Tuning a helical minibinder against a CHC2 zinc finger protein

The target was a CHC2 zinc finger domain-containing protein from Comamonadaceae, possibly just one domain of it: MKHISRKPAASSRTPSGYTGFSKRPSAKSSWVEIDPSVVFEDLLPDLAHGNNGFAWACCVFHDDNNPSLCVNVESGWYKCMSSNCGATGSNIVGFVSRLLGYEYAETRDYLEQHYG

The starting design was a 69-residue minibinder: PSFREMIAEALRRLFEALRENNADLDELADAFSEVFQLIESDQSREDQRDFMDVFGEFMAEFLREKRNG

Computed backbone of the complex, before any changes:
């Protein structure tokens, strides 16, 4: 048995992921640890909490003063109830991806950097 | 009957029908949002809030049932 444990002994705190260009380790995703409630409360300052994680806010995907956006702060699910919008998704990464216009992988990096 | 009571009864019937057909969360929310959209032009801000409260109660019940099943 030789020294197989190739710890990425890189001294940087932000891993650059240099274990190979074509493969990514499947471990450690900070997005698994990111609480959607923290993200929603930060991005939706007028969030009105209801029961069992459901909450309402003015939608960020269209412009009105009616609290038509329903979110679930436990799952990251969201749906705008407005007839002219209807933005919806099942997780916080998709919510932020739609809000910022980022690709999914870029959005996960953003969330890890700002909330991780 | 108040608006809240009428909406609660209508959404209860819809919830039960969707549950019997194994609807998922998104299908339930879509069906409820269609009801909201049918009434949104004629409803006060207060009535819209009442709808969202009743909506939240049924969505919470649905999630609770998913955990138990």
């Amino acid at each position: 048995m030789k020294h197989i444990s190739r710890k990425p002994a890189a001294s940087s705190r932000t891993p650059s992921g240099y274990t190979g260009f074509s493969k990514r380790p499947s471990a450690k995703s900070s997005w698994v640890e990111i609480d959607p409630s923290v993200v929603f409360e930060d991005l939706l300052p007028d969030l009105a909490h209801g029961n069992n994680g459901f909450a309402w806010a003015c939608c960020v995907f269209h412009d009105d003063n009616n609290p038509s956006l329903c979110v679930n702060v436990e799952s990251g699910w969201y749906k705008c109830m407005s007839s002219n919008c209807g933005a919806t998704g099942s997780n916080i990464v998709g919510f932020v991806s739609r809000l910022l216009g980022y690709e999914y992988a870029e959005t996960r990096d953003y969330l890890e950097q700002h909330y991780g | 009957p108040s608006f809240r009571e009428m909406i609660a009864e209508a959404l209860r019937r819809l919830f039960e029908a969707l549950r019997e057909n194994n609807a998922d969360l998104d299908e339930l929310a879509d069906a409820f949002s269609e009801v909201f959209q049918l009434i949104e032009s004629d409803q006060s801000r207060e009535d819209q809030r009442d709808f969202m409260d009743v909506f939240g109660e049924f969505m919470a019940e649905f999630l609770r049932e998913k955990r138990n099943g």

The site combined strands bearing the target's aromatic F54, W56 and W77 with loops carrying N52, N66, P67 and M81 to S83. The binder's helix 2 lay against W77, K79 and M81, while helix 3 reached N51, N52, F54, W56 and C70. All structures and outcomes here were computed, and none was measured in an assay. Each mutant was built from the best design so far, the reference, and compared with it.

D26N+A29Q+R45L was predicted to be deleterious. The binder's D26 had hydrogen-bonded to target W77, A29 had rested against that ring, and R45 had bonded to the backbone of target N65. The mutant could not be placed reliably, leaving the cause open.

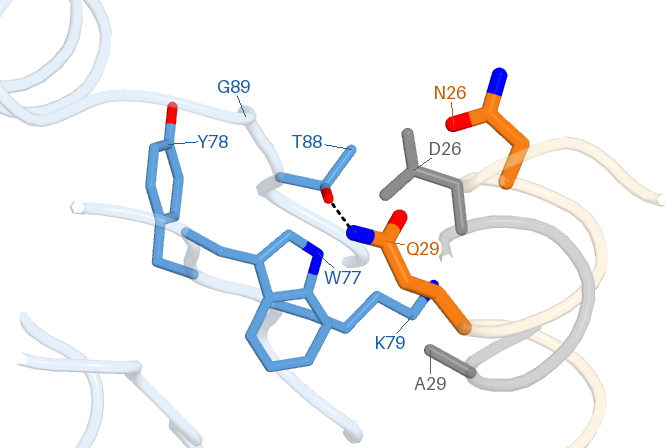
Binder A29Q and D26N near target W77 and K79, with old side chains gray, new ones orange and target residues blue. Dashes in these pictures mark polar contacts in a single prediction; the description keeps to bonds found in a majority of the models.

M52V+G56N+R64H was expected to reduce affinity, and its binding mode was uncertain. The binder's M52 had touched target W56 and M81, which a short valine might not reach. Binder G56 and R64 had only grazed the target.

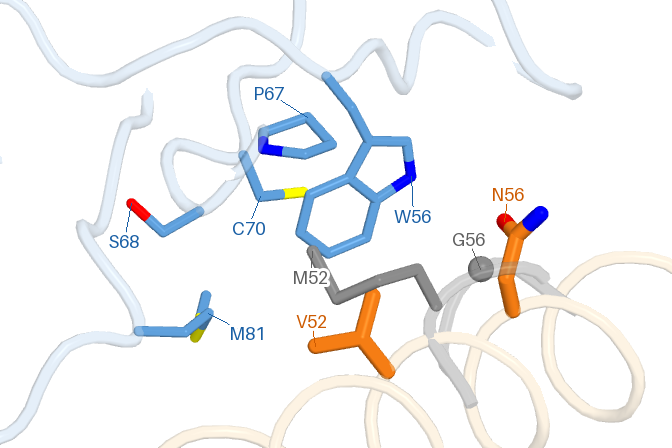
Binder M52V and G56N near target W56, P67 and M81.

D26V+Q37M+E40R was also predicted to be deleterious, with no dependable pose. Valine and methionine could hardly replace the hydrogen bonds from binder D26 to target W77 and from binder Q37 to the backbone of target M81, a possible explanation.

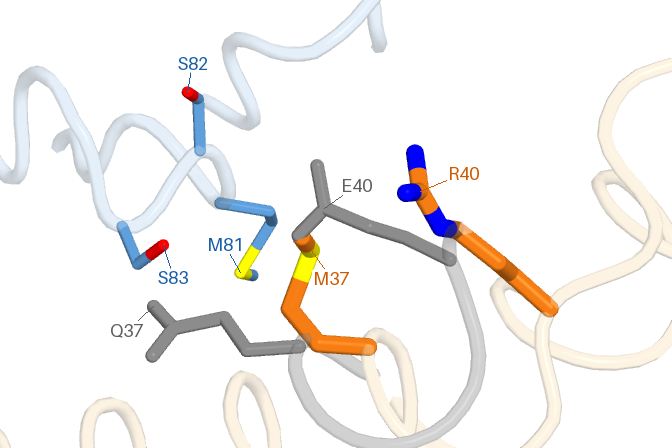
Binder Q37M and E40R beside target M81, S82 and S83.

For Q37K+R45Q+A60L, the prediction was reduced affinity. It replaced both binder side chains that bonded to the target's backbone and enlarged an alanine touching target N52. Without a trustworthy complex, these effects could not be separated.

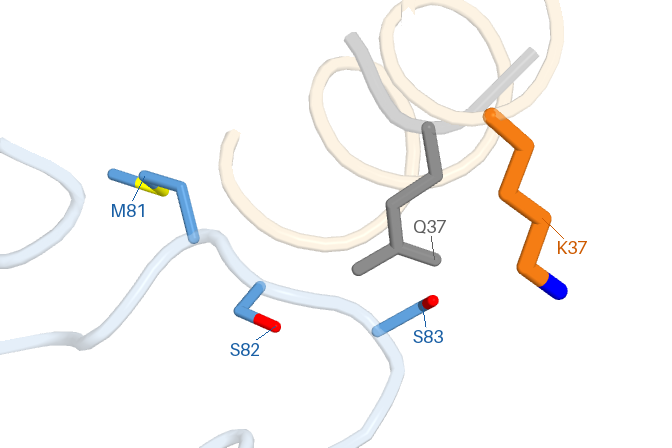
Binder Q37K beside target M81, S82 and S83.

N21Q+M52R was expected to enhance affinity and became the reference. The binder's R52 kept methionine's contact with target W56 but traded M81 for P67, and binder F55 gained contact with W56. Arginine can lay its long, flat-tipped side chain along an aromatic ring, which may have helped. Binder position 21 stayed off the interface.

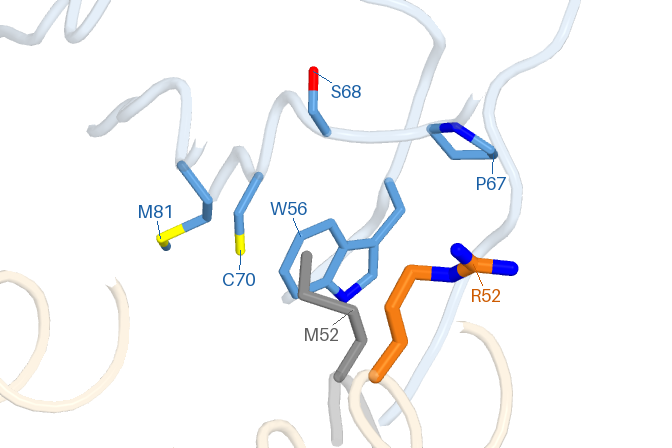
Binder M52R near target W56, P67 and M81.

F51M+M59I+L63F was predicted to be deleterious. The new residues at binder positions 59 and 63 still touched target F54, but position 51 left target W56. Although binder F32 and A60 gained contacts, Q37 lost its backbone bond and F55 lost target C70, suggesting a less favorable seating.

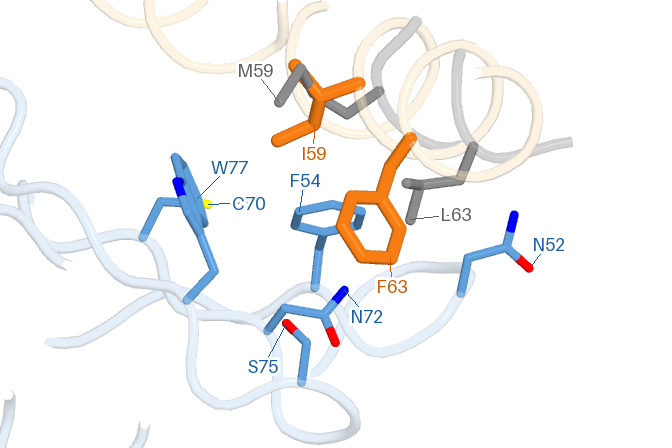
Binder L63F and M59I near target N52, F54 and W77.

S33A+E40K+Q48M was predicted to be neutral and was not kept. Alanine at binder position 33 touched target M81 as serine had. The binder lost hydrogen bonds from E40 to target S82 and from Q48 to target N66. Possibly in compensation, it shed a like-charge pairing with target D64 and gained a bond from Q37 to target S83.

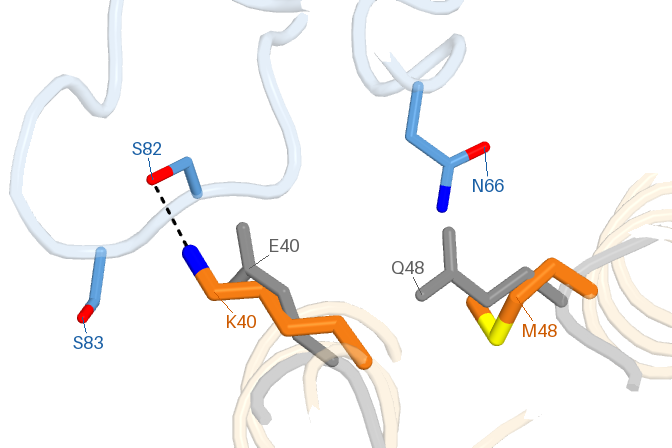
Binder E40K and Q48M near target N66, S82 and S83.

E40K+R45A was expected to reduce affinity and gave no reliable complex. The contacts did not explain this: E40K had just appeared in a neutral mutant, and binder R45 made no lasting target contact in this reference.

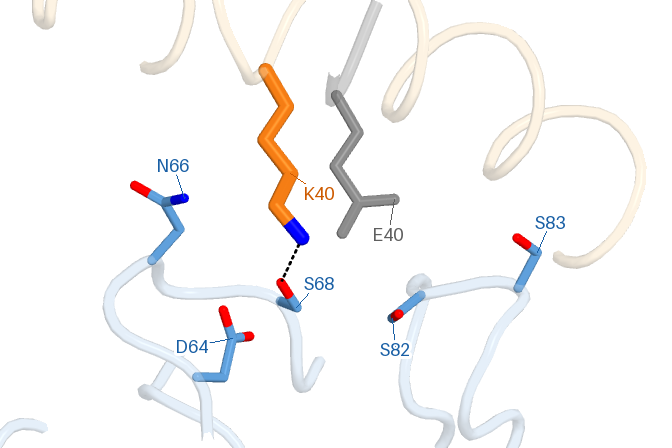
Binder E40K near target D64, N66 and S82.

R52V+E57S+R64N was predicted to be strongly deleterious, with its placement unresolved. Binder E57 and R64 had only brushed target N51 and N52, so removing the arginine from target W56 and P67 was a plausible, though not isolated, cause.

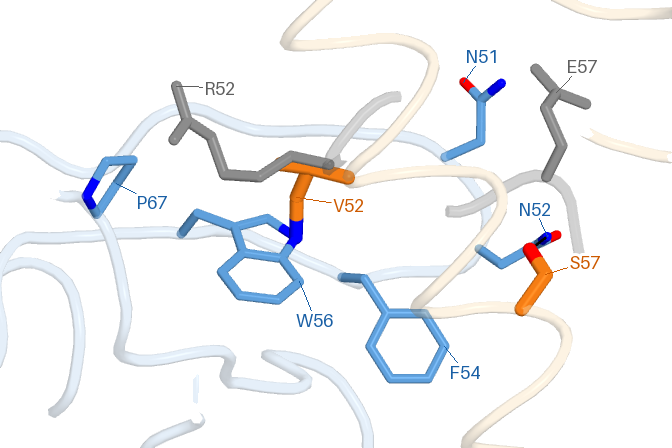
Binder R52V and E57S near target N51, W56 and P67.

F3M+E20R+L25Q was predicted to be beneficial and was carried forward. The binder's Q25 sat against target W77 as leucine had, while positions 3 and 20 in helix 1 had no consistent target contact before or after. The contacts offered no clear reason for the gain.

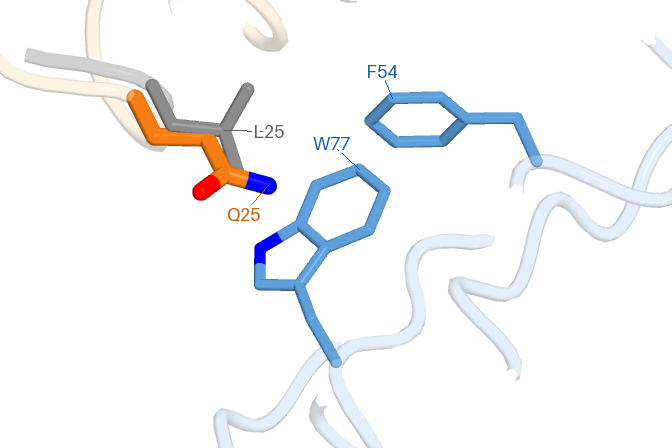
Binder L25Q near target F54 and W77.

A29F+A60K was expected to reduce affinity sharply. The binder's F29 reached target F54 and W77 but gave up K79, and K60 only skimmed the target N52 that alanine had rested on. Binder Q25 and D26 both lost W77, and F55 lost M81. Despite new contacts elsewhere, the added bulk seemed to pry the interface out of position.

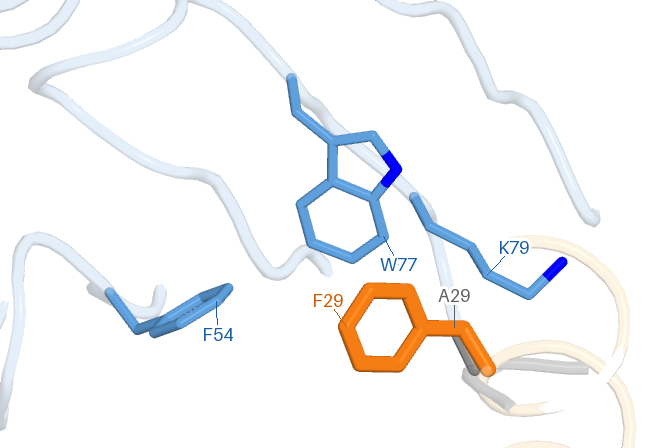
Binder A29F near target F54, W77 and K79.

S33A+E57I+A60G was expected to enhance affinity greatly and became the new reference. Binder A33 stayed on target M81, while I57 and G60 made only glancing contacts. The gains lay nearby: backbone hydrogen bonds linked binder D53 to target N51 and binder G56 to target N52, and binder F55 reached target W77. Removing the side chain at position 60 may have let helix 3 settle closer, although no mutant tested that alone.

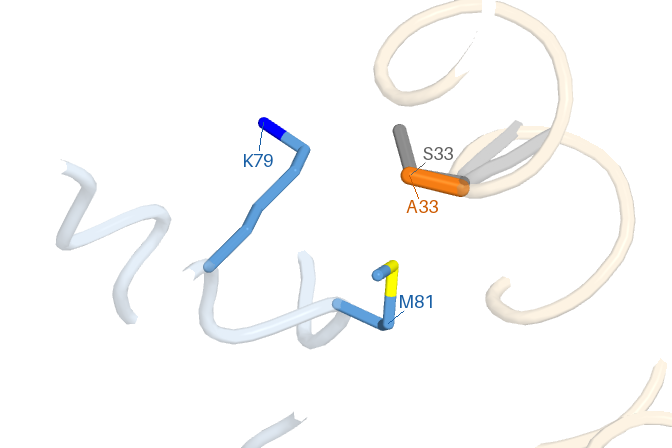
Binder S33A beside target K79 and M81.

E16R+Q25E+F36Y was predicted to be strongly deleterious. The binder's Y36 kept target S68 and M81 and added S82, but E25 nearly lost target W77, and position 16 remained out of contact. A negative charge may have suited the tryptophan's face poorly, or tyrosine's hydroxyl may have been costly to bury.

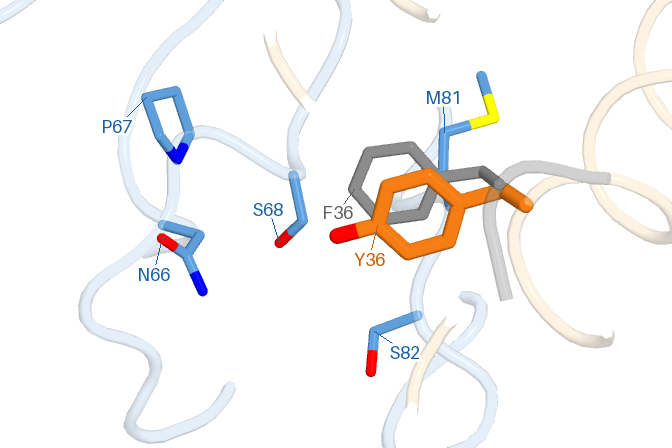
Binder F36Y near target S68, M81 and S82.

A large drop in affinity was expected for Q37D+R52L+I57M. The binder's shorter D37 bonded to target S83 instead of the M81 backbone, L52 kept target W56 but lost P67, and E40 let go of target S82. Binder M57 gained a firmer contact with target N51, apparently too little to offset the lost reach.

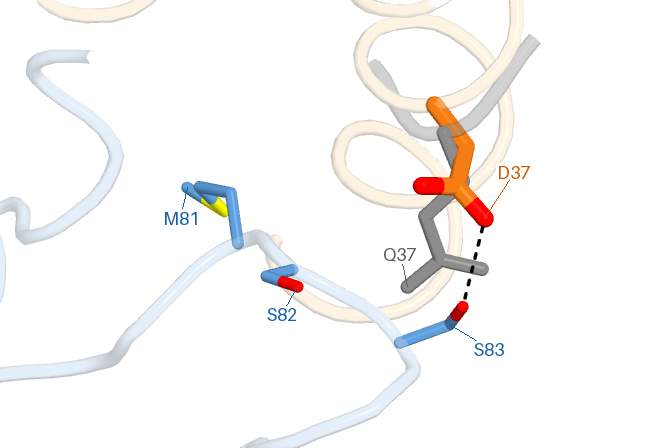
Binder Q37D beside target M81, S82 and S83.

A33L+G60T was predicted to be highly deleterious and could not be positioned with confidence. Both substitutions enlarged small binder residues, one against target M81 and the other beside target N52 and F54, so crowding was a reasonable inference.

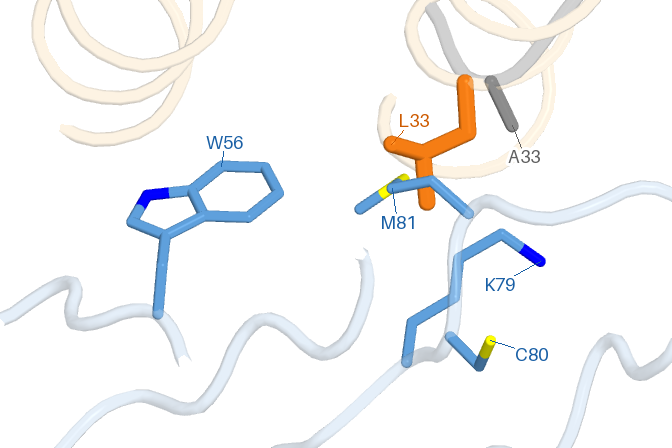
Binder A33L, overlaid on the reference pose, near target W56, K79 and M81.

R52I+D53S+F55D was expected to reduce affinity severely, again without a credible pose. The binder's F55 had nestled among target F54, W56, C70, W77 and M81, a nonpolar setting where aspartate would probably be costly. The accompanying changes removed R52 and altered the residue whose backbone had bonded to target N51.

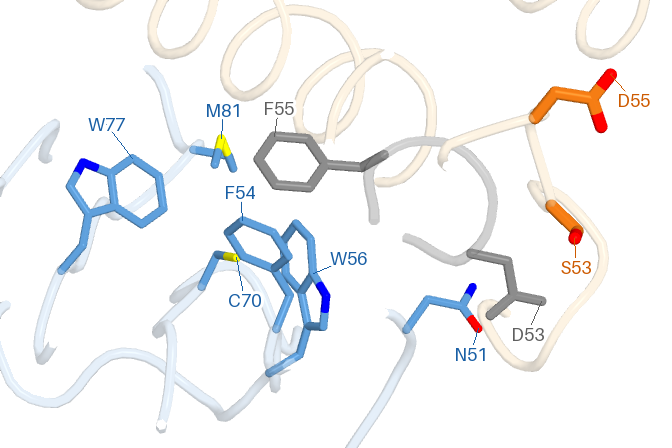
Binder F55D and D53S, overlaid on the reference pose, near target N51, F54, W56 and W77.

E40D+I57L+L63M was predicted to be deleterious. Binder L57 touched target N51 and M63 kept target F54, while the shorter D40 bonded to target N66 in place of S82. Releasing S82 may have mattered, though that bond had also been lost in the neutral mutant.

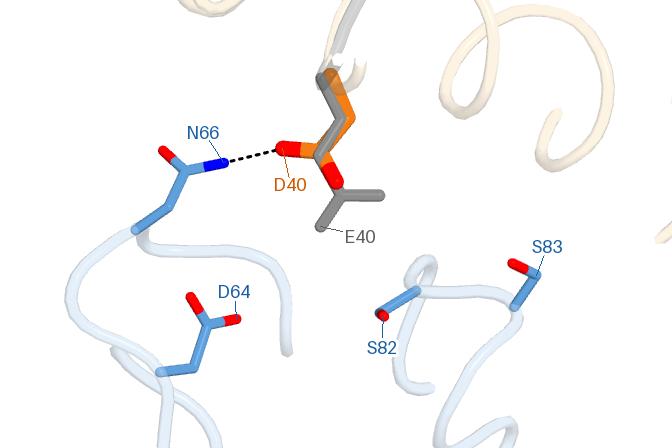
Binder E40D near target D64, N66 and S82.

Q25L+Q48L was expected to reduce affinity substantially and left no convincing complex. Leucine could not reproduce the hydrogen bond from binder Q48 to target N66, yet Q48M had been tolerated in another combination, and L25 had touched target W77 in earlier references. The contacts did not settle the cause.

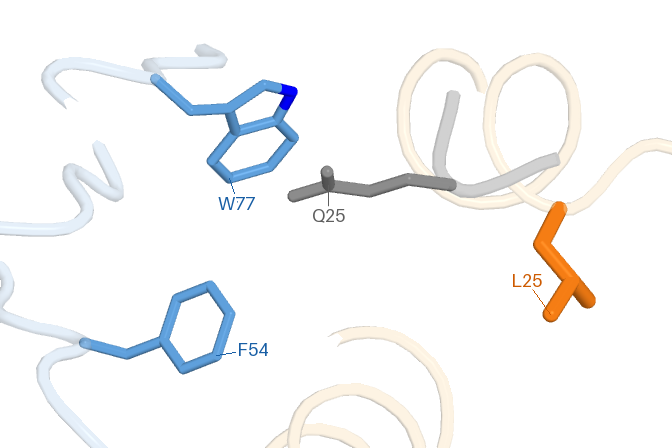
Binder Q25L, overlaid on the reference pose, near target F54 and W77.

The best design overall carried F3M+E20R+N21Q+L25Q+S33A+M52R+E57I+A60G. It was predicted to bind far better than the start, with a confidently modelled interface: PSMREMIAEALRRLFEALRRQNADQDELADAFAEVFQLIESDQSREDQRDFRDVFGIFMGEFLREKRNG

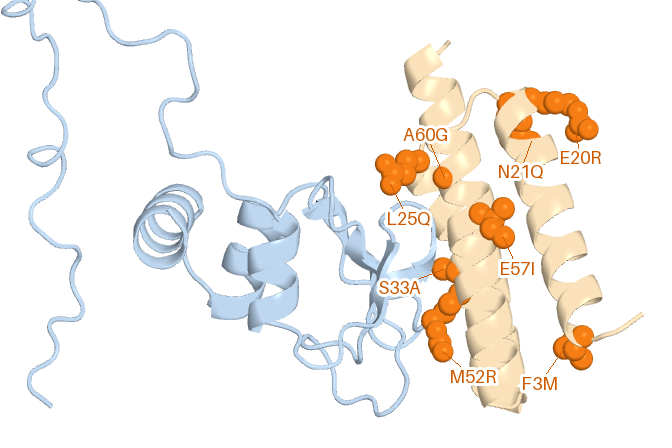
The final complex, with the target pale blue, the binder pale orange and side chains that differ from the start as orange spheres.

Because substitutions always came in groups, the preferences at single positions remained inferences. The predictions favored a nonpolar center, with binder F55 amid the target's aromatic residues, binder F36 against target M81, binder F51 on target W56, and binder M59 and L63 on target F54. Arginine at binder position 52 spanned target W56 and P67, and every mutant with valine, leucine or isoleucine there fared worse.

Around that center, the predictions favored polar side chains with enough reach. Binder Q25 lay against target W77, binder D26 hydrogen-bonded to it, and binder D30 formed a salt bridge with target K79. The binder's Q37, E40, Q48 and R64 bonded to the target's M81 backbone, S82, N66 and N52, respectively.

They also favored small residues at close approaches: the binder's A29, A33, G56 and G60, with the backbone of helix 3 near enough to bond to target N51 and N52. The changes to avoid, on these predictions, were added bulk at those positions, a charge in place of binder F55, and shorter side chains at binder positions 37 and 52.